Biochemist: The target is a polymerase beta nucleotidyltransferase domain-containing protein from Thiotrichales: MMNTETILTQLKQFKQQYAQQYHLKSLGIFGSHARHQATSSSDIDIFFETDTPNLLTTARLQQELTELLHCRVDLIRLRPSMNPKLKAHIISEAIYV

The starting binder is an antibody Fv, numbered sequentially along each chain: VH: EVQLVQSGAEVKKPGASVKVSCKASGYTFTSAIIHWVRQAPGQGLEWMGRIFFVDGGTNYAQKFQGRVTMTRDTSISTAYMELSRLRSDDTAVYYCARETLAYWGQGTLVTVSS VL: QSVLTQPPSVSEAPRQRVTISCSGSSSNIGSGAVHWYQQLPGKAPKLLIYYNNNRQAGVSDRFSGSKSGTSASLAISGLQSEDEADYYCAARVPGIYTWVFGGGTKLTVL

Co-folded model of the target and the binder:
């Protein structure tokens, strides 16, 4: 299982290479990996922001990140209209790359 | 527990094309990226390309650009690799693989002989 | 020539330790991660180590990996006859997405 530092390094490199392709305004982690509480069965919780939302692009992004991190990824788009409790939760734990 | 099952061995003449299939079972194929890697007899591994199952997008190794086409059929959880204008040095075992090249098919021998 | 350089062969006695090297460049190993594969005779490759030092599920703890700068190593301790195989290092090259492999190392257990 990759540790949080390795996950962040890989995501930072990914953002540098692919932000334009995936229209990434931001990218980061939250959840158990961001809290340093992940177990070997933990998914990696990832958030991103984009000014150009697109369902196929998001599905492709999820596949790419799952391969990159060799682990199941829970990918969520931060947006103004999302559940405010969920948004506040993500922001409170967020580690941006 | 995840199986990638490939089509059977093929014998081809130079100038022909070959299409190898790779069928996945045991998980939702729609979230997969399928890679193709070949290995000439007695030689090492050579990455050919990948396909995103969700939208059919591809990346091809430069060596194969223009000769390789990767496709998929979501209804039967199957990926395909087609290599055209075959030469004798295309004789190899062709593998499909997924998840950071973690899970591999059994391989498909393609023999190109004049 | 493979982009990643491995010795063509290594050999060692049973129960001993062997190290297989993999040399690359700043554009592959130096900027990313190394993965290691075992290929038994007549079989497809099997992932052993991913991201430098993580063992794949079901892989014995006799296998370990490390990376320093633009070089990486696979170490196998307690050598057994069933460890006889070809071993490949691999890396993903950023930018124009591609994977590169070492030329492979044949391990013989004497």
């Amino acid at each position: 299982m990759m540790n949080t530092e390795t996950i962040l390094t890989q995501l930072k490199q990914f953002k540098q290479q692919y932000a334009q392709q995936y229209h990434l305004k931001s990218l980061g982690i939250f959840g158990s990996h961001a809290r340093h509480q992940a177990t070997s069965s933990s998914d990696i919780d990832i958030f991103f922001e984009t000014d150009t939302p697109n369902l196929l692009t998001t599905a492709r992004l999820q596949q790419e990140l799952t391969e990159l991190l060799h682990c199941r990824v829970d990918l969520i788009r931060l947006r103004p209209s999302m559940n405010p409790k969920l948004k506040a939760h993500i922001i409170s734990e967020a580690i941006y790359v | 527990e995840v199986q990638l099952v490939q089509s059977g061995a093929e014998v081809k003449k130079p100038g022909a094309s070959v299409k190898v299939s790779c069928k996945a079972s045991g998980y939702t194929f729609t979230s997969a990226i399928i890679h193709w890697v070949r290995q000439a007899p007695g030689q090492g591994l050579e990455w050919m390309g990948r396909i995103f199952f969700v939208d059919g997008g591809t990346n091809y190794a430069q060596k194969f650009q223009g000769r390789v086409t990767m496709t998929r059929d979501t209804s039967i959880s199957t990926a395909y690799m087609e290599l055209s204008r075959l030469r004798s040095d295309d004789t190899a075992v062709y593998y499909c693989a997924r998840e950071t090249l973690a899970y591999w098919g059994q391989g498909t021998l393609v023999t190109v002989s004049s | 020539q493979s982009v990643l350089t491995q010795p063509p062969s290594v050999s060692e006695a049973p129960r001993q330790r062997v190290t297989i090297s993999c040399s690359g460049s700043s554009s592959n190993i130096g900027s990313g991660a190394v993965h290691w594969y075992q290929q038994l005779p007549g079989k497809a490759p099997k992932l052993l180590i991913y991201y430098n030092n993580n063992r794949q599920a079901g892989v014995s703890d006799r296998f370990s990996g490390s990376k320093s700068g633009t070089s990486a190593s696979l170490a196998i301790s307690g050598l057994q006859s069933e460890d006889e195989a070809d071993y490949y290092c691999a890396a993903r090259v950023p930018g124009i997405y591609t994977w590169v492999f070492g030329g492979g190392t044949k391990l013989t257990v004497l």

Where does it sit?

Structural biologist: On a largely helical surface that includes target Arg60, Gln63, Glu64 and Glu67, with Met2 and His70 in loops. Every structure and effect here comes from computation, not measurement. I label antibody residues heavy or light; unlabelled residues are the target's.

Biochemist: In the first round, is binding enhanced by heavy p.Glu99Arg and p.Ala102Ile?

Structural biologist: Yes, predicted binding is enhanced, and both carry forward. Heavy Ile102 rests against His70, which alanine only grazes, so its extra bulk may help. Heavy Arg99 merely trades a faint contact with His70 for one with Thr66.

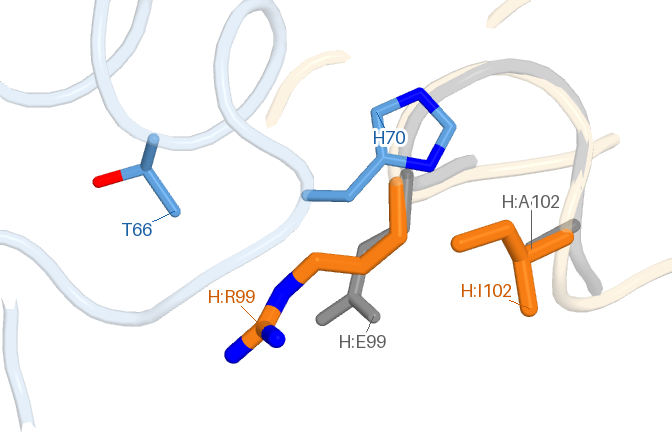
Heavy p.Glu99Arg and p.Ala102Ile near Thr66 and His70, with old side chains gray, new ones orange and target residues blue. Only one of the repeated predictions is pictured each time, with dashes for its possible hydrogen bonds; the text goes by what most predictions agree on, which may be fewer bonds.

Biochemist: Are light p.Arg92His and p.Gly95Gln predicted to strengthen binding?

Structural biologist: No, it appears weaker than in the best design so far, which each round builds on and only an improvement replaces. Light His92 loses arginine's hydrogen bond to Gln17, perhaps for lack of reach, and light Gln95 finds no lasting partner.

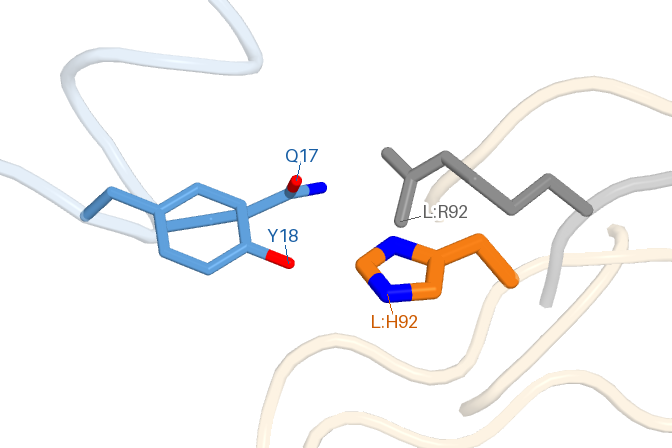
Light p.Arg92His near target Gln17 and Tyr18.

Biochemist: Which direction does binding move with heavy p.Ile33Phe plus light p.Tyr51Leu and p.Tyr97Ile?

Structural biologist: Nowhere; the prediction stays flat. Heavy Phe33 adds packing against Arg60 and Glu64, and light Ile97 meets Tyr18, but light Leu51 gives up His70 and the hydrogen bond to Leu68's backbone. Gains and losses may cancel.

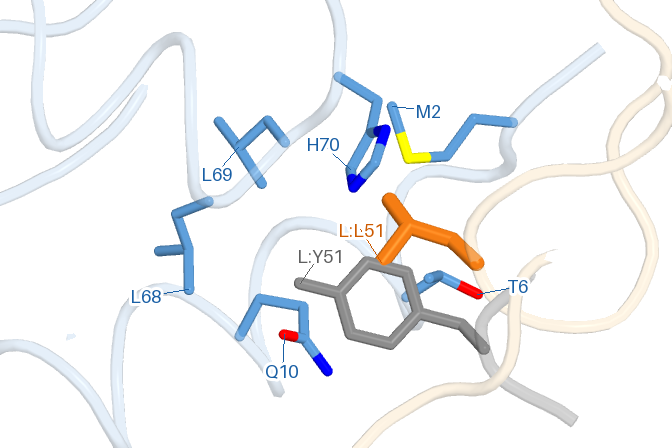
Light p.Tyr51Leu near target Met2, Gln10, Leu68 and Leu69.

Biochemist: Is binding worse or better with heavy p.Arg50Phe and p.Phe52Val?

Structural biologist: Far worse in the prediction, with no reliable placement of the antibody. Beforehand, heavy Arg50 forms a salt bridge with Glu64, and heavy Phe52 lies against Arg60 and Glu64. Removing that charge and shrinking that side chain probably undoes an anchor.

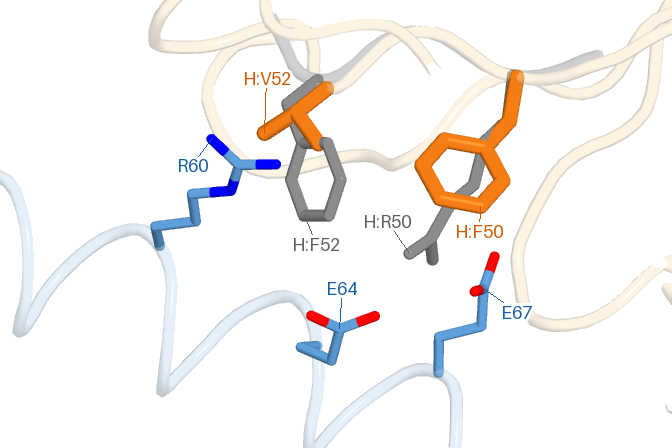
Heavy p.Arg50Phe and p.Phe52Val, laid onto the earlier pose, near target Arg60, Glu64 and Glu67.

Biochemist: Is binding enhanced by heavy p.Ser31Asn with light p.Gln56Pro and p.Tyr97Ser?

Structural biologist: No, computed binding is diminished. Heavy Asn31 keeps serine's Gln63 contacts, light Pro56 stays uninvolved, and light Ser97 gains a hydrogen bond to Tyr18. The cost may be indirect: heavy Thr100 loses its bond to Glu67's backbone, and light Tyr50 leaves Met2.

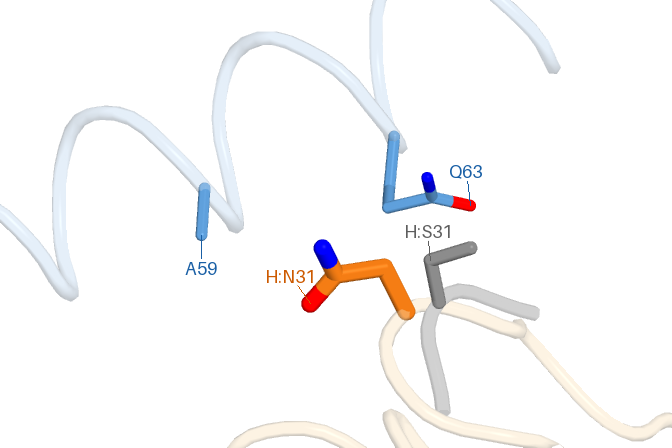
Heavy p.Ser31Asn near target Ala59 and Gln63.

Biochemist: Are heavy p.Ser31Asn and p.Gly57Pro predicted to give stronger binding?

Structural biologist: No, it appears weaker. Heavy Asn31 exchanges Gln63 for hydrogen bonds to Gln62 and Ala59's backbone, while heavy Pro57 presses on Arg60, which glycine only skims. These contacts don't clearly explain the decline.

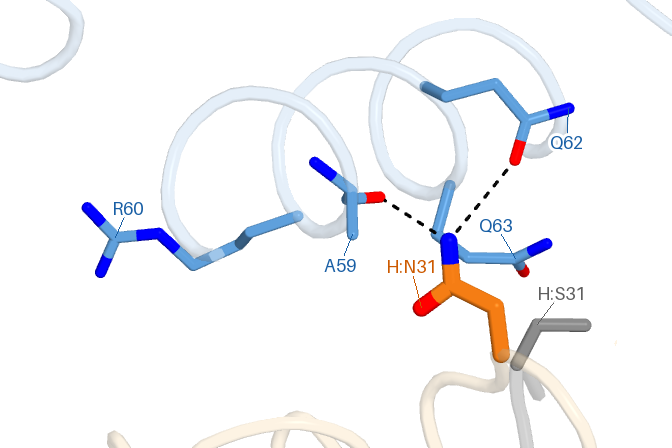
Heavy p.Ser31Asn near target Ala59, Gln62 and Gln63.

Biochemist: Which way does binding move with heavy p.Ser31Tyr and p.Arg99Lys plus light p.Tyr51Trp?

Structural biologist: Downward, as modelled. Light Trp51 keeps tyrosine's contacts and adds Thr6 and Leu69. However, heavy Tyr31 loses the backbone hydrogen bond to Gln63, and heavy Lys99 drops the faint Thr66 contact. The broader packing apparently fails to compensate.

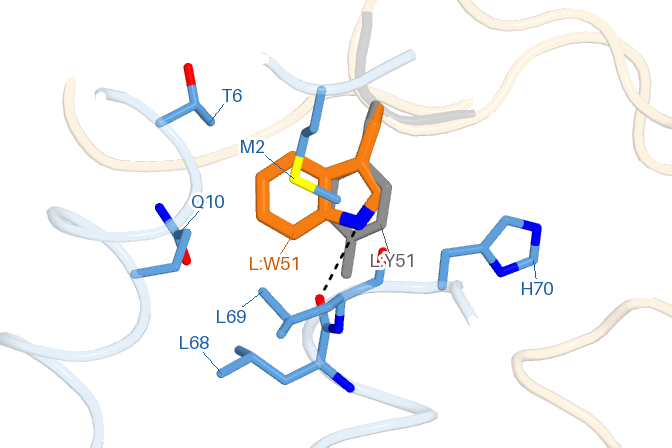
Light p.Tyr51Trp, with the old binder laid onto the new pose, near target Thr6, Leu68 and Leu69.

Biochemist: Is binding worse or better with heavy p.Thr100Leu and light p.Ile96Arg?

Structural biologist: Worse, by prediction. Heavy Thr100 hydrogen-bonds to Glu67's backbone; leucine has no hydroxyl and bonds to Glu67 only through its own backbone. That may outweigh the new bond from light Arg96's backbone to Tyr18.

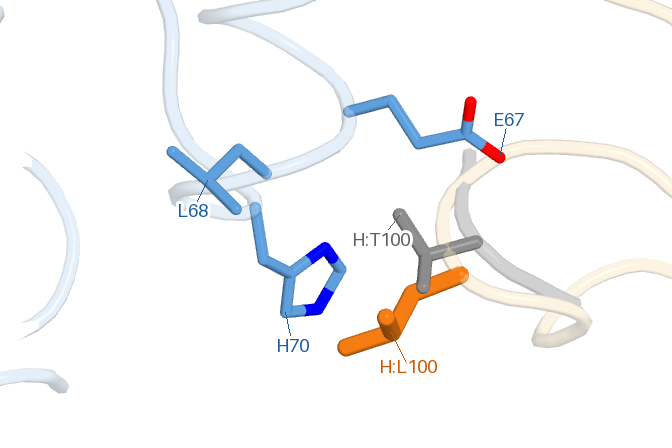
Heavy p.Thr100Leu near target Glu67, Leu68 and His70.

Biochemist: Is binding enhanced when heavy p.Thr100Leu comes with light p.Gly95Ser?

Structural biologist: No, it is expected to diminish. Heavy Leu100 keeps the His70 packing but loses Glu67, and light Ser95 only brushes Gln17. Suspicion again falls on the missing threonine hydroxyl.

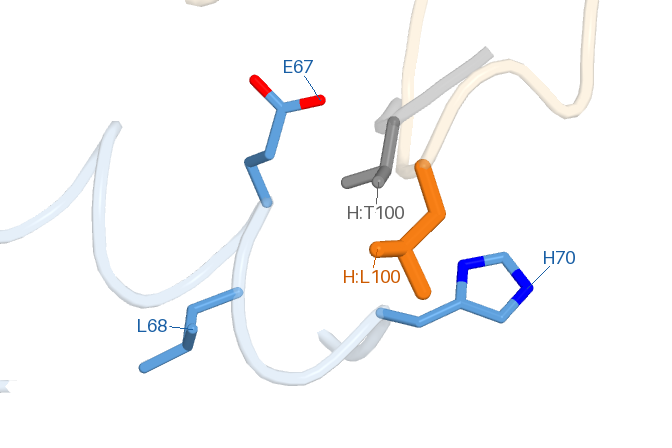
Heavy p.Thr100Leu beside target Glu67 and His70.

Biochemist: Are heavy p.Ile102Asn and light p.Tyr97Asn predicted to strengthen binding?

Structural biologist: No, it appears far weaker. Light Asn97 gains a hydrogen bond to Tyr18, but polar heavy Asn102 lets go of His70. Heavy Thr100 also loses its Glu67 backbone bond and light Tyr50 its Met2 packing, suggesting that this whole patch loosens.

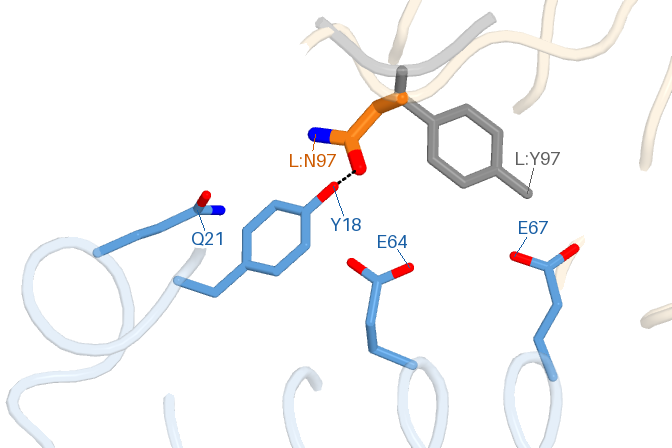
Light p.Tyr97Asn near target Tyr18, Glu64 and Glu67.

Biochemist: Which direction does binding move with light p.Tyr50Ile and p.Arg55Val?

Structural biologist: Downward, in the prediction. Light Tyr50, a framework residue, spans Met2 and His70, whereas isoleucine reaches only His70. Light Val55 picks up a glancing Met1 contact, probably too little to replace the ring's coverage.

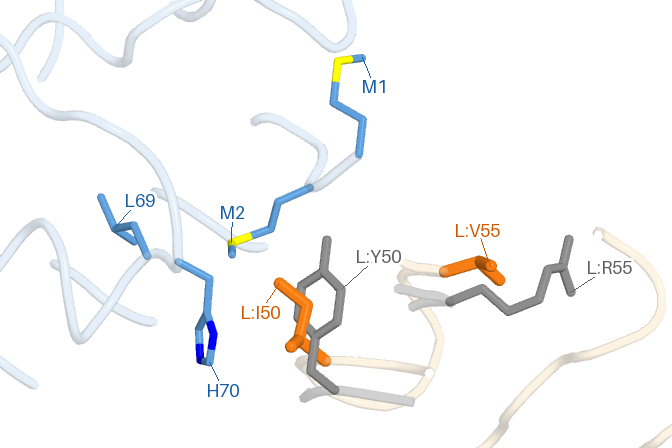
Light p.Tyr50Ile and p.Arg55Val near target Met1, Met2 and His70.

Biochemist: Is binding worse or better with heavy p.Ser31Asn and p.Ile102Gly?

Structural biologist: Worse, as computed. Heavy Asn31 still touches Gln63 but loses the backbone hydrogen bond, and heavy Gly102 has no side chain to lay against His70. New bonds to His70 from heavy Arg99 and light Gln56 don't rescue it.

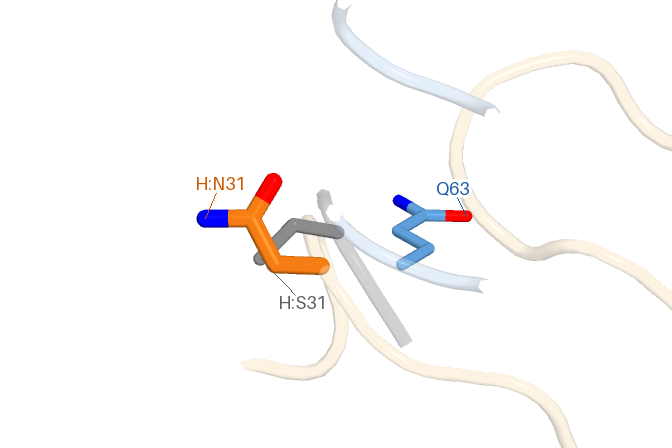
Heavy p.Ser31Asn beside target Gln63.

Biochemist: Is binding enhanced by heavy p.Ser31Val and p.Gly57Phe with light p.Ala33Asp?

Structural biologist: Yes, predicted binding is enhanced, and all three carry forward. Heavy Phe57 settles against Arg60, whose flat charged group suits an aromatic ring. Light Asp33 hydrogen-bonds to Gln10, where alanine offers nothing. Heavy Val31 mostly releases Gln63, but heavy Ala32 and heavy Phe52 now pack there. No single mutation can take the credit.

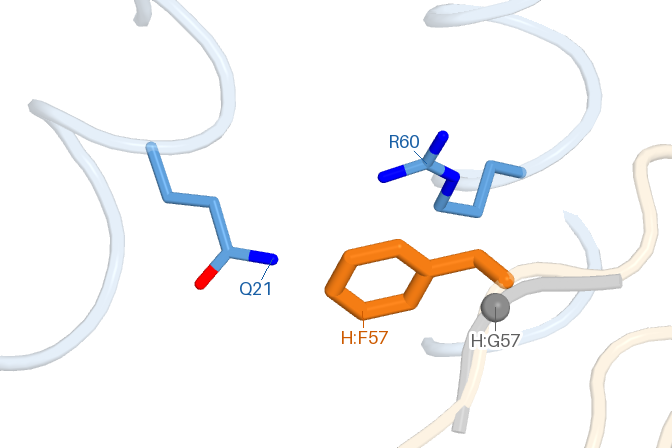
Heavy p.Gly57Phe near target Gln21 and Arg60.

Biochemist: Are heavy p.Arg99Leu and light p.Gly95Ser predicted to give stronger binding?

Structural biologist: Yes, it appears stronger, making this the best design so far. Heavy Leu99 keeps the Thr66 packing and backbone bond to Glu67 that arginine makes by now, and adds His70. Light Ser95 has no stable contact, though light Ser31 gains a bond to Gln17 and light Asp33 one to Gln13, while light Arg92 loses its bonds. Leucine's fit is plausibly helpful, but isn't isolated.

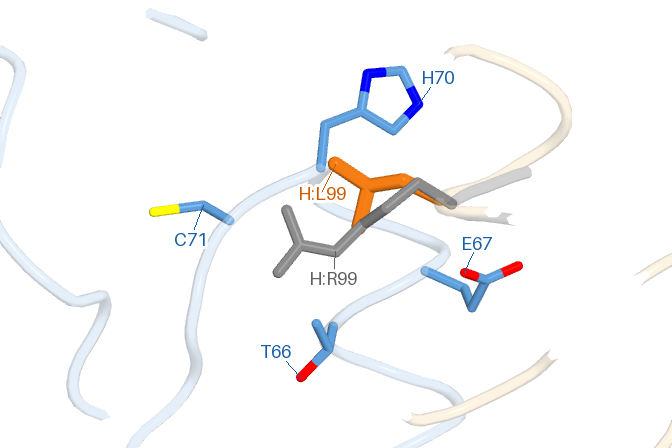
Heavy p.Arg99Leu near target Thr66, Glu67 and His70.

Biochemist: Which way does binding move with heavy p.Asp55Val and p.Leu99Ile?

Structural biologist: Sharply downward, as modelled. Heavy Val55 still lies against Leu56 and Arg60 but cannot form aspartate's salt bridge to Arg60. Heavy Ile99, branching closer to the backbone, keeps His70 but loses Thr66 and Glu67. Both charge and shape may matter.

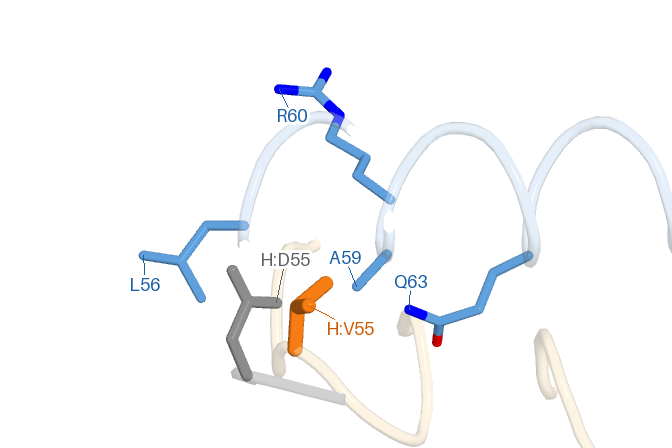
Heavy p.Asp55Val near target Leu56, Ala59 and Arg60.

Biochemist: Is binding worse or better with heavy p.Val31Asn and p.Thr100Leu?

Structural biologist: Worse, by prediction. Heavy Asn31 adds only a fleeting touch on Gln63. Heavy Leu100 gains His70 packing but forfeits threonine's bond to Glu67's backbone, apparently a poor trade.

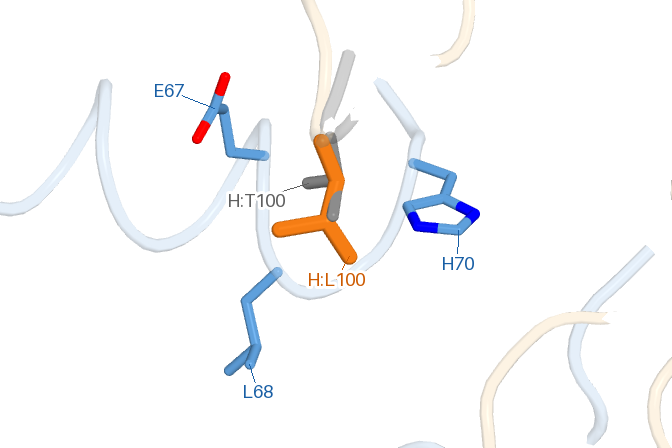
Heavy p.Thr100Leu alongside target Glu67, Leu68 and His70.

Biochemist: Is binding enhanced by light p.Tyr50Met and p.Tyr51Phe?

Structural biologist: No, computed binding is greatly diminished. Light Met50 loses Met2, and light Phe51, lacking the hydroxyl, no longer bonds to Leu68's backbone. That bond also vanishes in the earlier light Leu51 variant with no net cost, so it may not be the whole explanation.

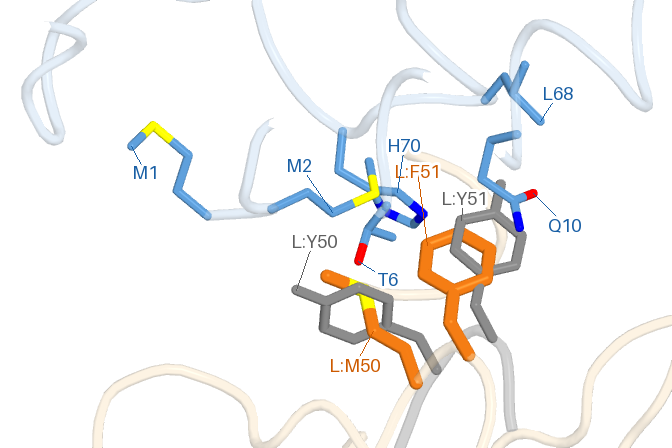
Light p.Tyr50Met and p.Tyr51Phe near target Met2, Leu68 and His70.

Biochemist: Are heavy p.Leu99Arg and p.Thr100Leu with light p.Gln56Glu predicted to strengthen binding?

Structural biologist: No, it appears weaker. Heavy Arg99 only skims Thr66 and His70, where leucine sits closely, and heavy Leu100 again lacks the bond to Glu67's backbone. A new hydrogen bond from light Glu56 to His70 seems insufficient.

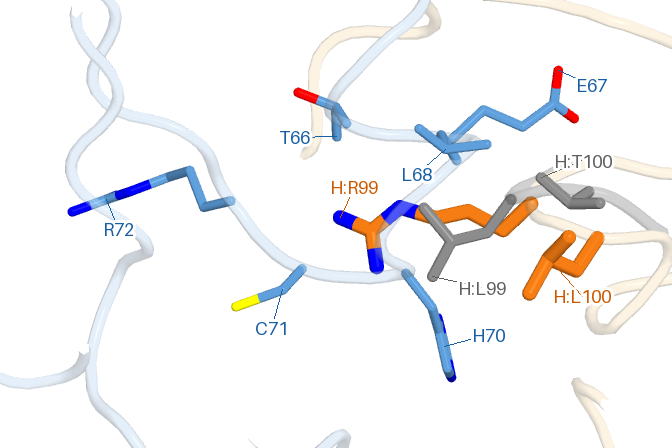
Heavy p.Leu99Arg and p.Thr100Leu near target Thr66, Glu67 and His70.

Biochemist: Which design is best overall?

Structural biologist: The one with heavy p.Ser31Val, p.Gly57Phe, p.Glu99Leu and p.Ala102Ile plus light p.Ala33Asp and p.Gly95Ser. Its predicted binding is far better than the start's, with a confidently modelled interface: VH: EVQLVQSGAEVKKPGASVKVSCKASGYTFTVAIIHWVRQAPGQGLEWMGRIFFVDGFTNYAQKFQGRVTMTRDTSISTAYMELSRLRSDDTAVYYCARLTLIYWGQGTLVTVSS VL: QSVLTQPPSVSEAPRQRVTISCSGSSSNIGSGDVHWYQQLPGKAPKLLIYYNNNRQAGVSDRFSGSKSGTSASLAISGLQSEDEADYYCAARVPSIYTWVFGGGTKLTVL

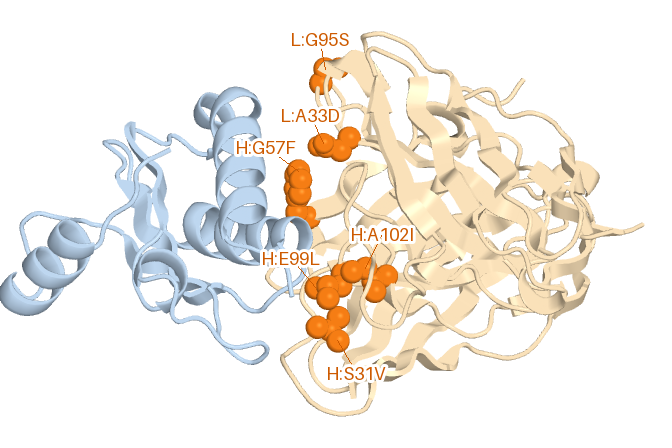
The final complex, with the target pale blue, the binder pale orange and side chains that differ from the start as orange spheres.

Biochemist: What does this target want from a binder?

Structural biologist: The mutations come in groups, so individual preferences are inferences. Around Arg60, Gln63 and Glu64, the predictions favor complementary charges, heavy Asp55 and heavy Arg50, flanked by aromatic heavy Phe52 and heavy Phe57. From Thr66 to His70, they favor nonpolar heavy Leu99 and heavy Ile102, with heavy Thr100 offering a hydroxyl to Glu67's backbone. On the light chain, they favor tyrosines at positions 50 and 51 over Met2, and a hydrogen-bond acceptor at position 33 facing Gln10 and Gln13.

They disfavor variants that remove those salt bridges, put leucine at heavy 100, make heavy 102 tiny or polar, or take the ring from light 50. Extra contacts elsewhere don't make up for such losses.